# Designing an antibody Fv against formate dehydrogenase subunit delta

The target is formate dehydrogenase subunit delta from Porticoccaceae: MSHDTDQLNHLIKMVNQIAANQPVELIGEEAAVNAVAGHIQKFWAPPMRERIGHYLAEGGEKLSLVAKKAVERI

The starting heavy (HC) and light (LC) chains, each numbered sequentially: VH: QVQLVQSGAEVKKPGASVKVSCKASGYTFTDDDMSWVRQAPGQGLEWMGVIFTSGSTMYAQKLQGRVTMTTDTSTSTAYMELRSLRSDDTAVYYCARIEDTAMDVWGQGTTVTVSS VL: DIQMTQSPSSLSASVGDRVTITCRASEDIYNGLSWYQQKPGKAPKLLIYAADTLQTGVPSRFSGSGSGTDFTLTISSLQPEDFATYYCQQSIFLGTFGQGTKLEIK

Co-folded model of the target and the binder:
Amino acid sequence: MSHDTDQLNHLIKMVNQIAANQPVELIGEEAAVNAVAGHIQKFWAPPMRERIGHYLAEGGEKLSLVAKKAVERI
Amino acid sequence: QVQLVQSGAEVKKPGASVKVSCKASGYTFTDDDMSWVRQAPGQGLEWMGVIFTSGSTMYAQKLQGRVTMTTDTSTSTAYMELRSLRSDDTAVYYCARIEDTAMDVWGQGTTVTVSS
Amino acid sequence: DIQMTQSPSSLSASVGDRVTITCRASEDIYNGLSWYQQKPGKAPKLLIYAADTLQTGVPSRFSGSGSGTDFTLTISSLQPEDFATYYCQQSIFLGTFGQGTKLEIK
Repeated sequence: MSHDTDQLNHLIKMVNQIAANQPVELIGEEAAVNAVAGHIQKFWAPPMRERIGHYLAEGGEKLSLVAKKAVERI
Repeated sequence: QVQLVQSGAEVKKPGASVKVSCKASGYTFTDDDMSWVRQAPGQGLEWMGVIFTSGSTMYAQKLQGRVTMTTDTSTSTAYMELRSLRSDDTAVYYCARIEDTAMDVWGQGTTVTVSS
Repeated sequence: DIQMTQSPSSLSASVGDRVTITCRASEDIYNGLSWYQQKPGKAPKLLIYAADTLQTGVPSRFSGSGSGTDFTLTISSLQPEDFATYYCQQSIFLGTFGQGTKLEIK
């Protein structure tokens, strides 16, 4: 596994974990998606956002539903 | 001059709630997100969460379910409410504006004491 | 969660010394790290953001370096007003702070 692939897998894990911390049953899916998107837009550096966005463009298979929708909005 | 002025000290009993206000001035309130950070006596800083200009929030996992962050744009005021208080919630609570990914302006802090 | 470990937990140094404080993240946080200074009884003050960018108004004796998991705050010539506790903070995953480094002036 290359260093580049390891870094991408780390980003995928991280956004999935951020998404999983959202209490969808309490706040609803739309609010959860907006919170994750807001976090990435605010706090992730441009290379990180570009990398996860490119992964989504390739299909984003390992992204959870909330994470995938959040990345679509950045 | 950018300034965040917080509400005064609070003394609460376990099981109660507290709501701390943070009034902003000197910038366009709707341009920047707001974080809340607390510090128990003699301890380090603990991030509590953020409220984005959209109104969306993100909370520290340990506080999920007990904390609510809101804003009132008509008064340029952010609020943090912590419910079901316990003695280990005794801390100084800070609001802080987020610019360029970091908390560049902080309120003066609000001491909340939870004692039985 | 991402754990942020600072080293040392405390140190004593003399005016004029070069001081180095380190921060290690348990996971790659790219450059998503900031440094704060806190004096007793006061709110924290932002020193460095994006790992190495000096906040406006912060003296140039402060500098930050690092990326990925290992980060350093350096004070090139320690001044009496630098007595404080220093915190690092990552922002890319739920805002975790390091435990702090207390700097005492001899």

All structures and binding effects here come from a prediction model, not from laboratory measurements.

## The CDR3 loops

Problem: LC Ile92 packs against target Met14, Trp44 and Met48, with backbone hydrogen bonds to His39 and Trp44. LC Leu94 grazes target Asn21 and His39. Where does LC I92S with L94T land relative to its parent, the starting design?

Solution: Far below it, with no reliable predicted pose. Losing the hydrophobic isoleucine is a likely cause, though the mutations are not separated.

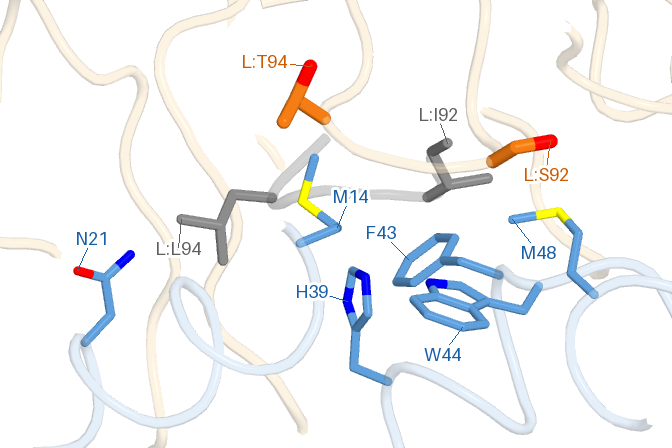
LC I92S and L94T near target Met14, Asn21 and Trp44, with old side chains gray, new ones orange and target residues blue. Throughout, dashed lines are the polar contacts of just the one model drawn; the text counts only contacts that most of the models share.

Problem: LC Phe93 rests on target Met14, Gln17 and Ile18. Does LC F93L enhance affinity?

Solution: Yes, predicted affinity rises, making this the parent. Leucine keeps Gln17 and Ile18, and HC Gln64 gains a hydrogen bond to the target's Asn21 backbone. The smaller hydrophobe may let the antibody settle better.

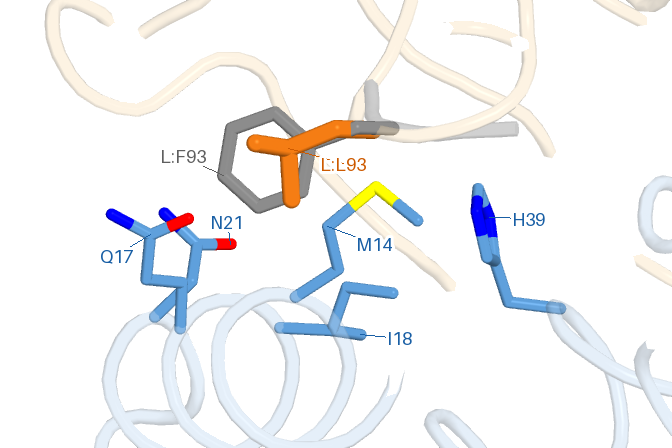
LC F93L beside target Met14, Gln17 and Ile18.

Problem: LC Ile92 still meets target Met14, Trp44 and Met48, and LC Leu94 now leans on Asn21. Is LC I92L with L94I at least as good as the parent?

Solution: No, it is predicted to fall short. LC Leu92 keeps the backbone bonds but loses Met14, and LC Ile94 only brushes Asn21. Shape seems to matter even among isomers.

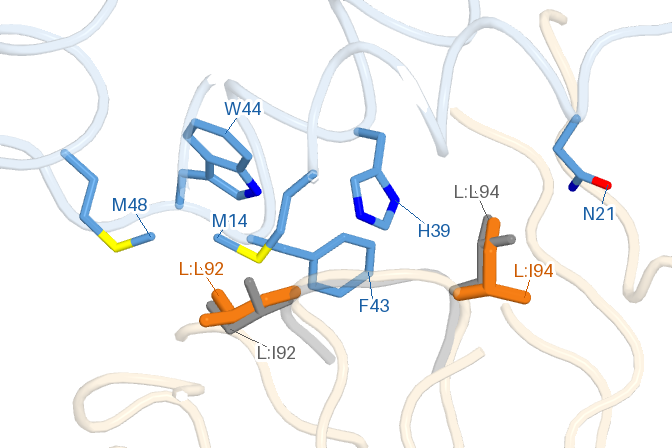
LC I92L and L94I near target Met14, Asn21 and Trp44.

Problem: HC Asp100 has no steady contact, and LC Ser91 touches target Phe43. Does HC D100K with LC S91N weaken the interaction?

Solution: No, the modelled interaction tightens, and both carry forward. Backbone hydrogen bonds appear from HC Glu99 and Lys100 to target Lys42, and from LC Asn91 and Leu93 to target His39. Either mutation could be seating the loops better.

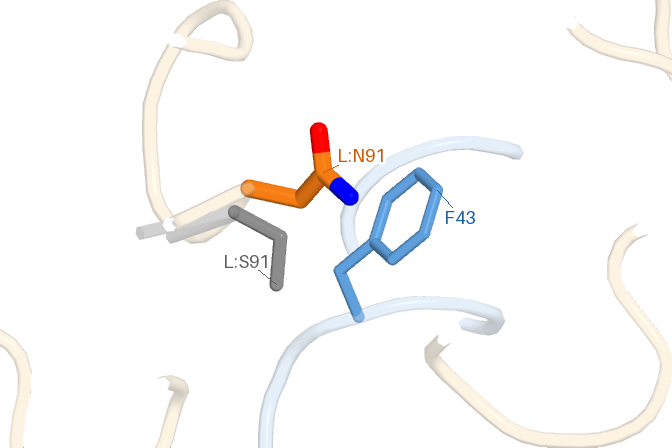
LC S91N beside target Phe43.

Problem: HC Glu99 makes a backbone bond with target Lys42, while LC Asn91 contacts target His39 and Phe43. Where does HC E99G with LC N91T land?

Solution: On par in the prediction, so the parent stays. Both positions keep their contacts, plausibly because backbone bonds need no particular side chain, though LC Leu93 loses its hold on target Met14 and His39.

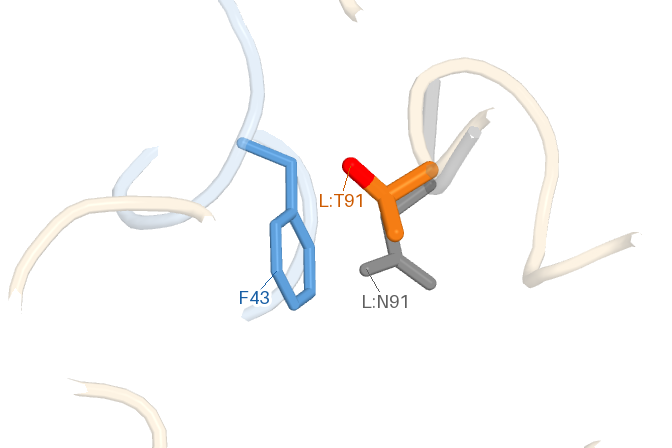
LC N91T beside target Phe43.

Problem: HC Glu99 bonds to target Lys42, while LC Gly95 has no stable partner. Does HC E99G with LC G95A enhance affinity?

Solution: Yes, computed affinity improves, giving a new parent. HC Gly99 keeps the bond, LC Ala95 makes no steady contact, and LC Leu93 loses its bond to target His39. These contacts do not explain the gain.

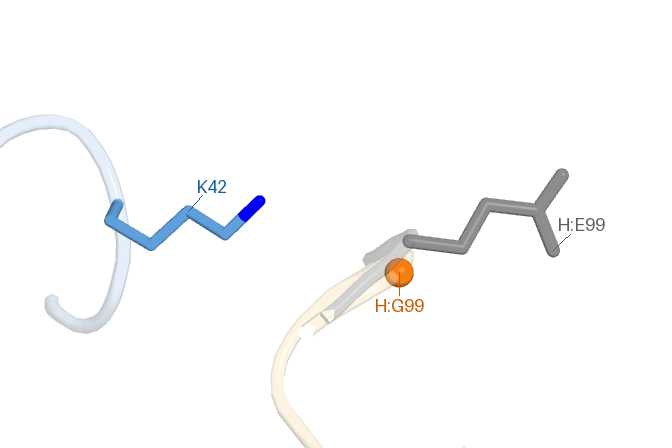
HC E99G beside target Lys42.

## The CDR3 loops and their neighbours

Problem: HC Ser54 lacks a steady contact, and HC Ile98 lies against target Lys42 and Phe43. Does HC S54D with I98V meet the parent's standard?

Solution: Yes, it is a predicted match, but is not adopted. Valine preserves isoleucine's contacts, suggesting the extra carbon is dispensable, and aspartate merely skims target Asn34.

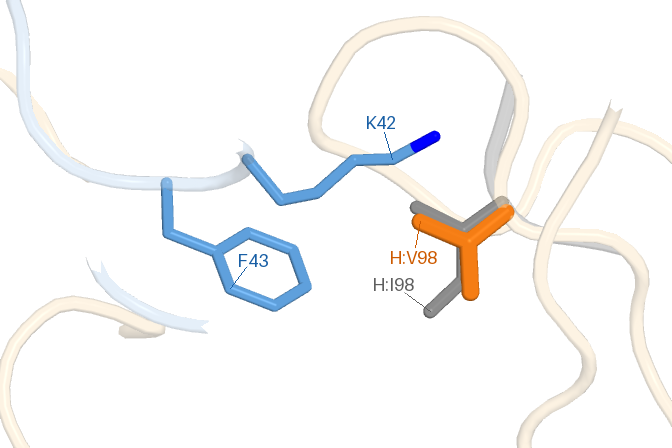
HC I98V beside target Lys42 and Phe43.

Problem: LC Leu93 sits against target Gln17 and Ile18. Does LC L93E weaken the interaction?

Solution: Yes, predicted binding weakens. Glutamate keeps Gln17 but loses Ile18, probably because a carboxylate is a poor partner for that nonpolar side chain.

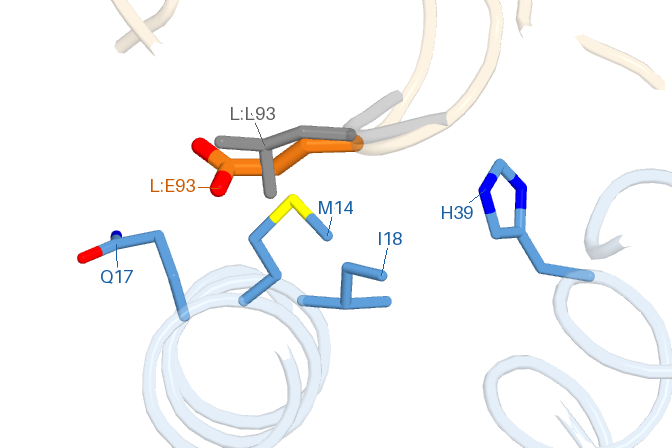
LC L93E beside target Gln17 and Ile18.

Problem: HC Ser56 touches target Asn34 and Ala35, and LC Tyr30 covers target Leu11, Met14 and Met48. LC Asn91 meets target His39 and Phe43, and LC Leu94 meets Asn21. Where does HC S56N with LC Y30R, N91G and L94A land?

Solution: Far below the parent, with no trustworthy modelled complex. Stripping packing from several sites may be responsible, but no single mutation can be blamed.

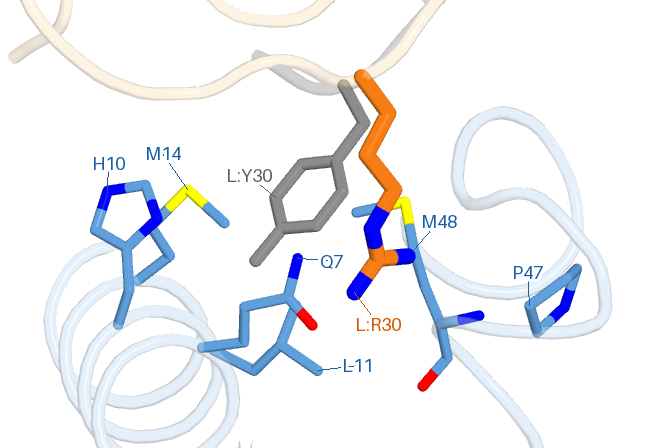
LC Y30R, overlaid on the parent's pose, near target Leu11, Met14 and Met48.

## Around HC CDR1 and CDR2

Problem: HC Ser54 has no lasting target contact. Does HC S54D alone enhance affinity?

Solution: No, predicted affinity is comparable, and the parent stays. Aspartate only grazes target Asn34, so the position is probably too peripheral to matter much.

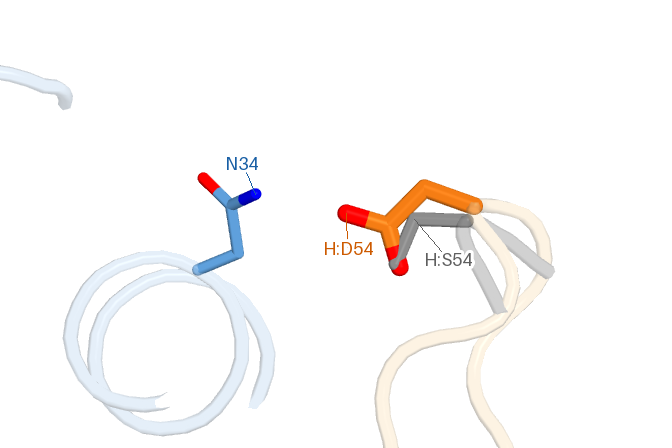
HC S54D beside target Asn34.

Problem: HC Phe52 packs against target Gly38, His39 and Phe43, and HC Lys100 bonds to Lys42. LC Asp28 skims target His10 and Met14, and LC Asn31 skims Ala45. Does HC F52D and K100Y with LC D28Q and N31L at least equal the parent?

Solution: No, the prediction falls short. HC Asp52 hardly reaches Gly38, and losses elsewhere include HC Asp33's salt bridge to target Lys42. HC Tyr100 keeps the backbone bond, LC Gln28 meets His10, and LC Leu31 has no steady partner. Lost aromatic packing is a plausible cause.

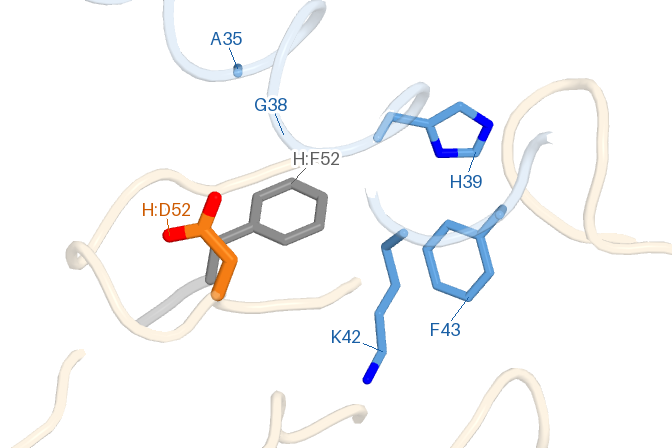
HC F52D near target Gly38, His39 and Phe43.

Problem: HC Asp33 forms a salt bridge with target Lys42, and LC Leu94 touches target Asn21. Does HC D33K with LC L94A weaken the interaction?

Solution: Yes, predicted binding drops sharply, and no dependable pose emerges. Lysine facing lysine probably repels, though trimming the leucine may also contribute.

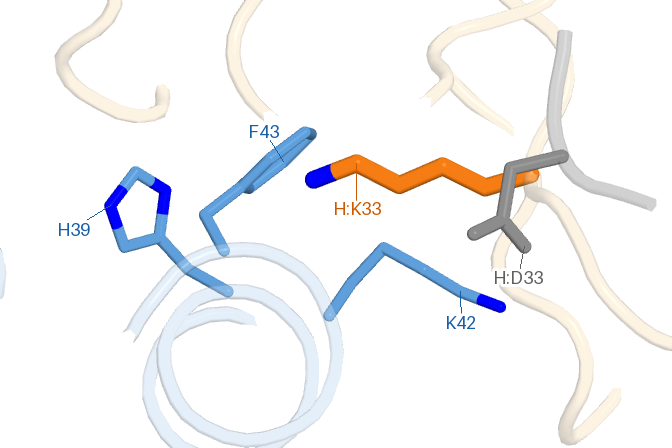
HC D33K near target His39, Lys42 and Phe43.

## Around LC CDR1 and CDR3

Problem: LC Tyr30 covers target Leu11, Met14 and Met48, while LC Leu94 meets Asn21. Where does LC Y30F with L94F land?

Solution: Level in the model, so the parent remains. LC Phe30 trades target Met14 for His10, and LC Phe94 adds target Ile18, but LC Glu27 loses a salt bridge to target Lys13. Gains and losses may cancel.

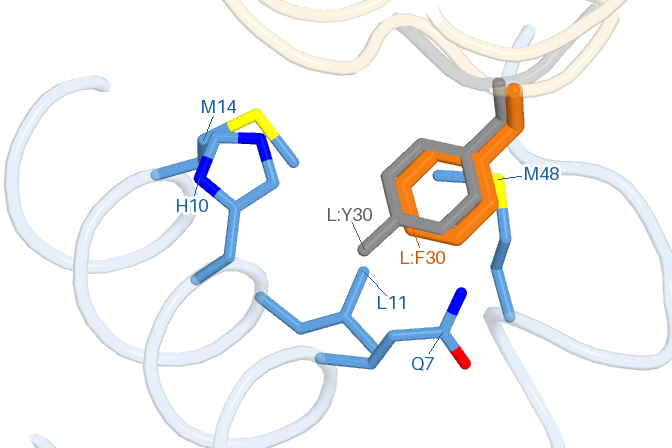
LC Y30F near target His10, Leu11 and Met48.

Problem: LC Tyr30 lies on that same patch, and LC Asn91 contacts target His39 and Phe43. Does LC Y30Q with N91Y enhance affinity?

Solution: No, computed affinity is comparable, and the parent is unchanged. Glutamine keeps only Met48 and the new tyrosine only Phe43. HC Thr101 gains packing against Phe43, perhaps compensating.

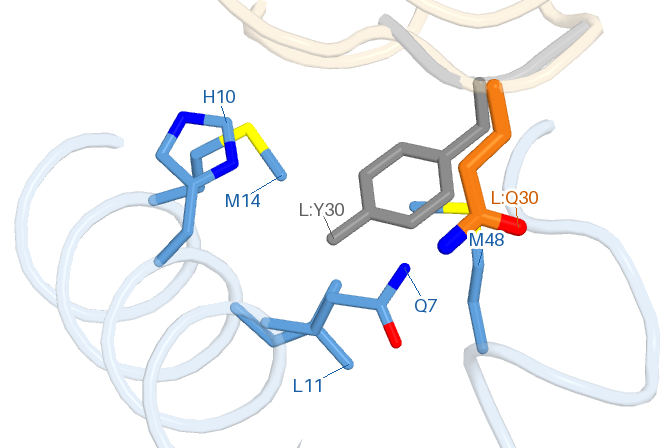
LC Y30Q near target Leu11, Met14 and Met48.

Problem: HC Ser56 touches target Asn34 and Ala35, and LC Ile92 nestles among target Met14, Trp44 and Met48. Does HC S56L with LC I92G clear the parent's bar?

Solution: No, it is predicted to fall far short and cannot be placed with confidence. As with serine earlier, glycine probably removes a hydrophobic anchor, although the HC mutation could also hurt.

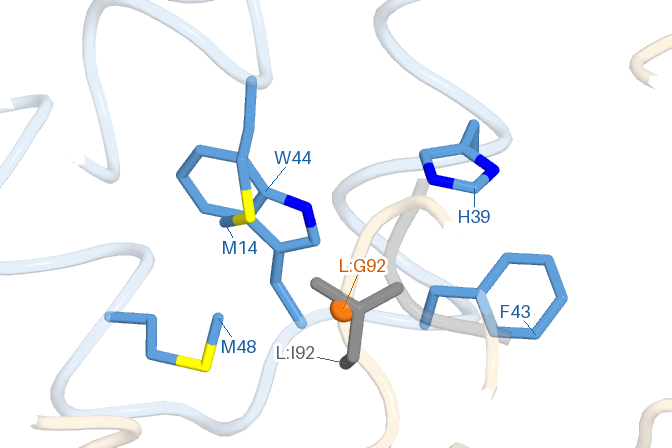
LC I92G near target Met14, Trp44 and Met48.

Problem: HC Ile98 contacts target Lys42 and Phe43, and LC Ile29 has no steady partner. LC Tyr30 covers target Leu11, Met14 and Met48, and LC Asn91 meets target His39 and Phe43. Does HC I98V with LC I29V, Y30F and N91Y weaken the interaction?

Solution: No, predicted binding tightens, and all four are kept. LC Phe30 adds target Gln7 and His10, while LC Tyr91 retains only Phe43. Neither valine changes its position's contacts, but HC Phe52, HC Thr101 and LC Asp28 gain packing. LC Val29 may help position its neighbours, though no variant isolates it.

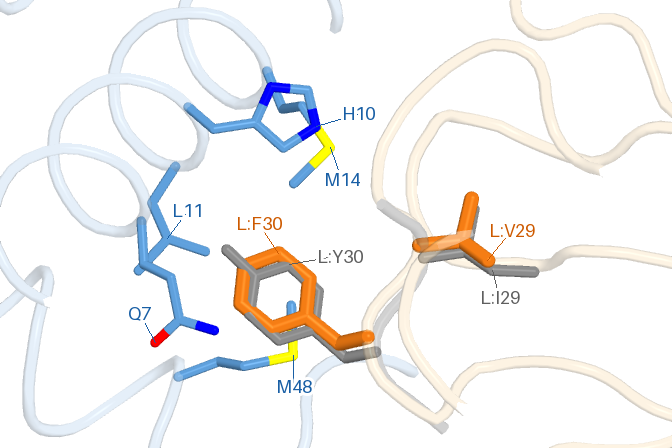
LC Y30F and I29V near target Gln7, His10, Leu11, Met14 and Met48.

## The whole interface

That variant is the best overall, predicted to bind far better than the start. It carries HC I98V, E99G and D100K, and LC I29V, Y30F, S91Y, F93L and G95A.

Its sequence: VH: QVQLVQSGAEVKKPGASVKVSCKASGYTFTDDDMSWVRQAPGQGLEWMGVIFTSGSTMYAQKLQGRVTMTTDTSTSTAYMELRSLRSDDTAVYYCARVGKTAMDVWGQGTTVTVSS VL: DIQMTQSPSSLSASVGDRVTITCRASEDVFNGLSWYQQKPGKAPKLLIYAADTLQTGVPSRFSGSGSGTDFTLTISSLQPEDFATYYCQQYILLATFGQGTKLEIK

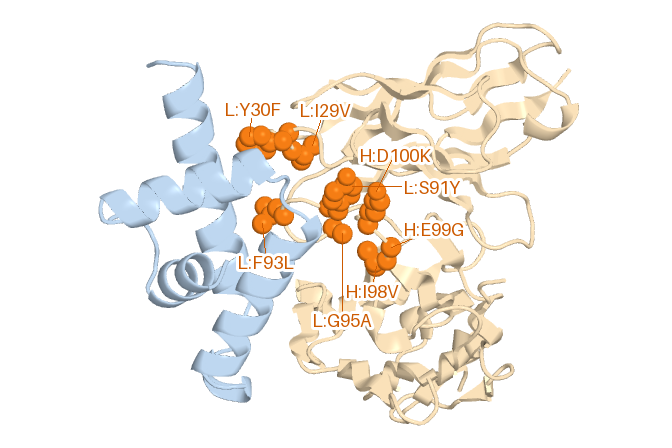
The final complex, with the target pale blue, the binder pale orange and side chains that differ from the start as orange spheres.

The predictions favor hydrophobic LC side chains against this target's helices: isoleucine at 92 for Met14, Trp44 and Met48, and leucine at 93 for Gln17 and Ile18. LC Phe30 covers the target's Leu11 patch and LC Leu94 meets its Asn21, though both positions tolerate some alternatives, as does LC 91.

Around target Lys42 and Phe43, they favor an acid at HC 33, an aromatic ring at HC 52 and a branched hydrophobe at HC 98, with HC 98 to 100 supplying backbone hydrogen bonds.

They disfavor glutamate at LC 93. On the less certain evidence of combined mutations, they also argue against replacing LC Ile92, shrinking LC Leu94, making HC 52 acidic or reversing the charge at HC 33.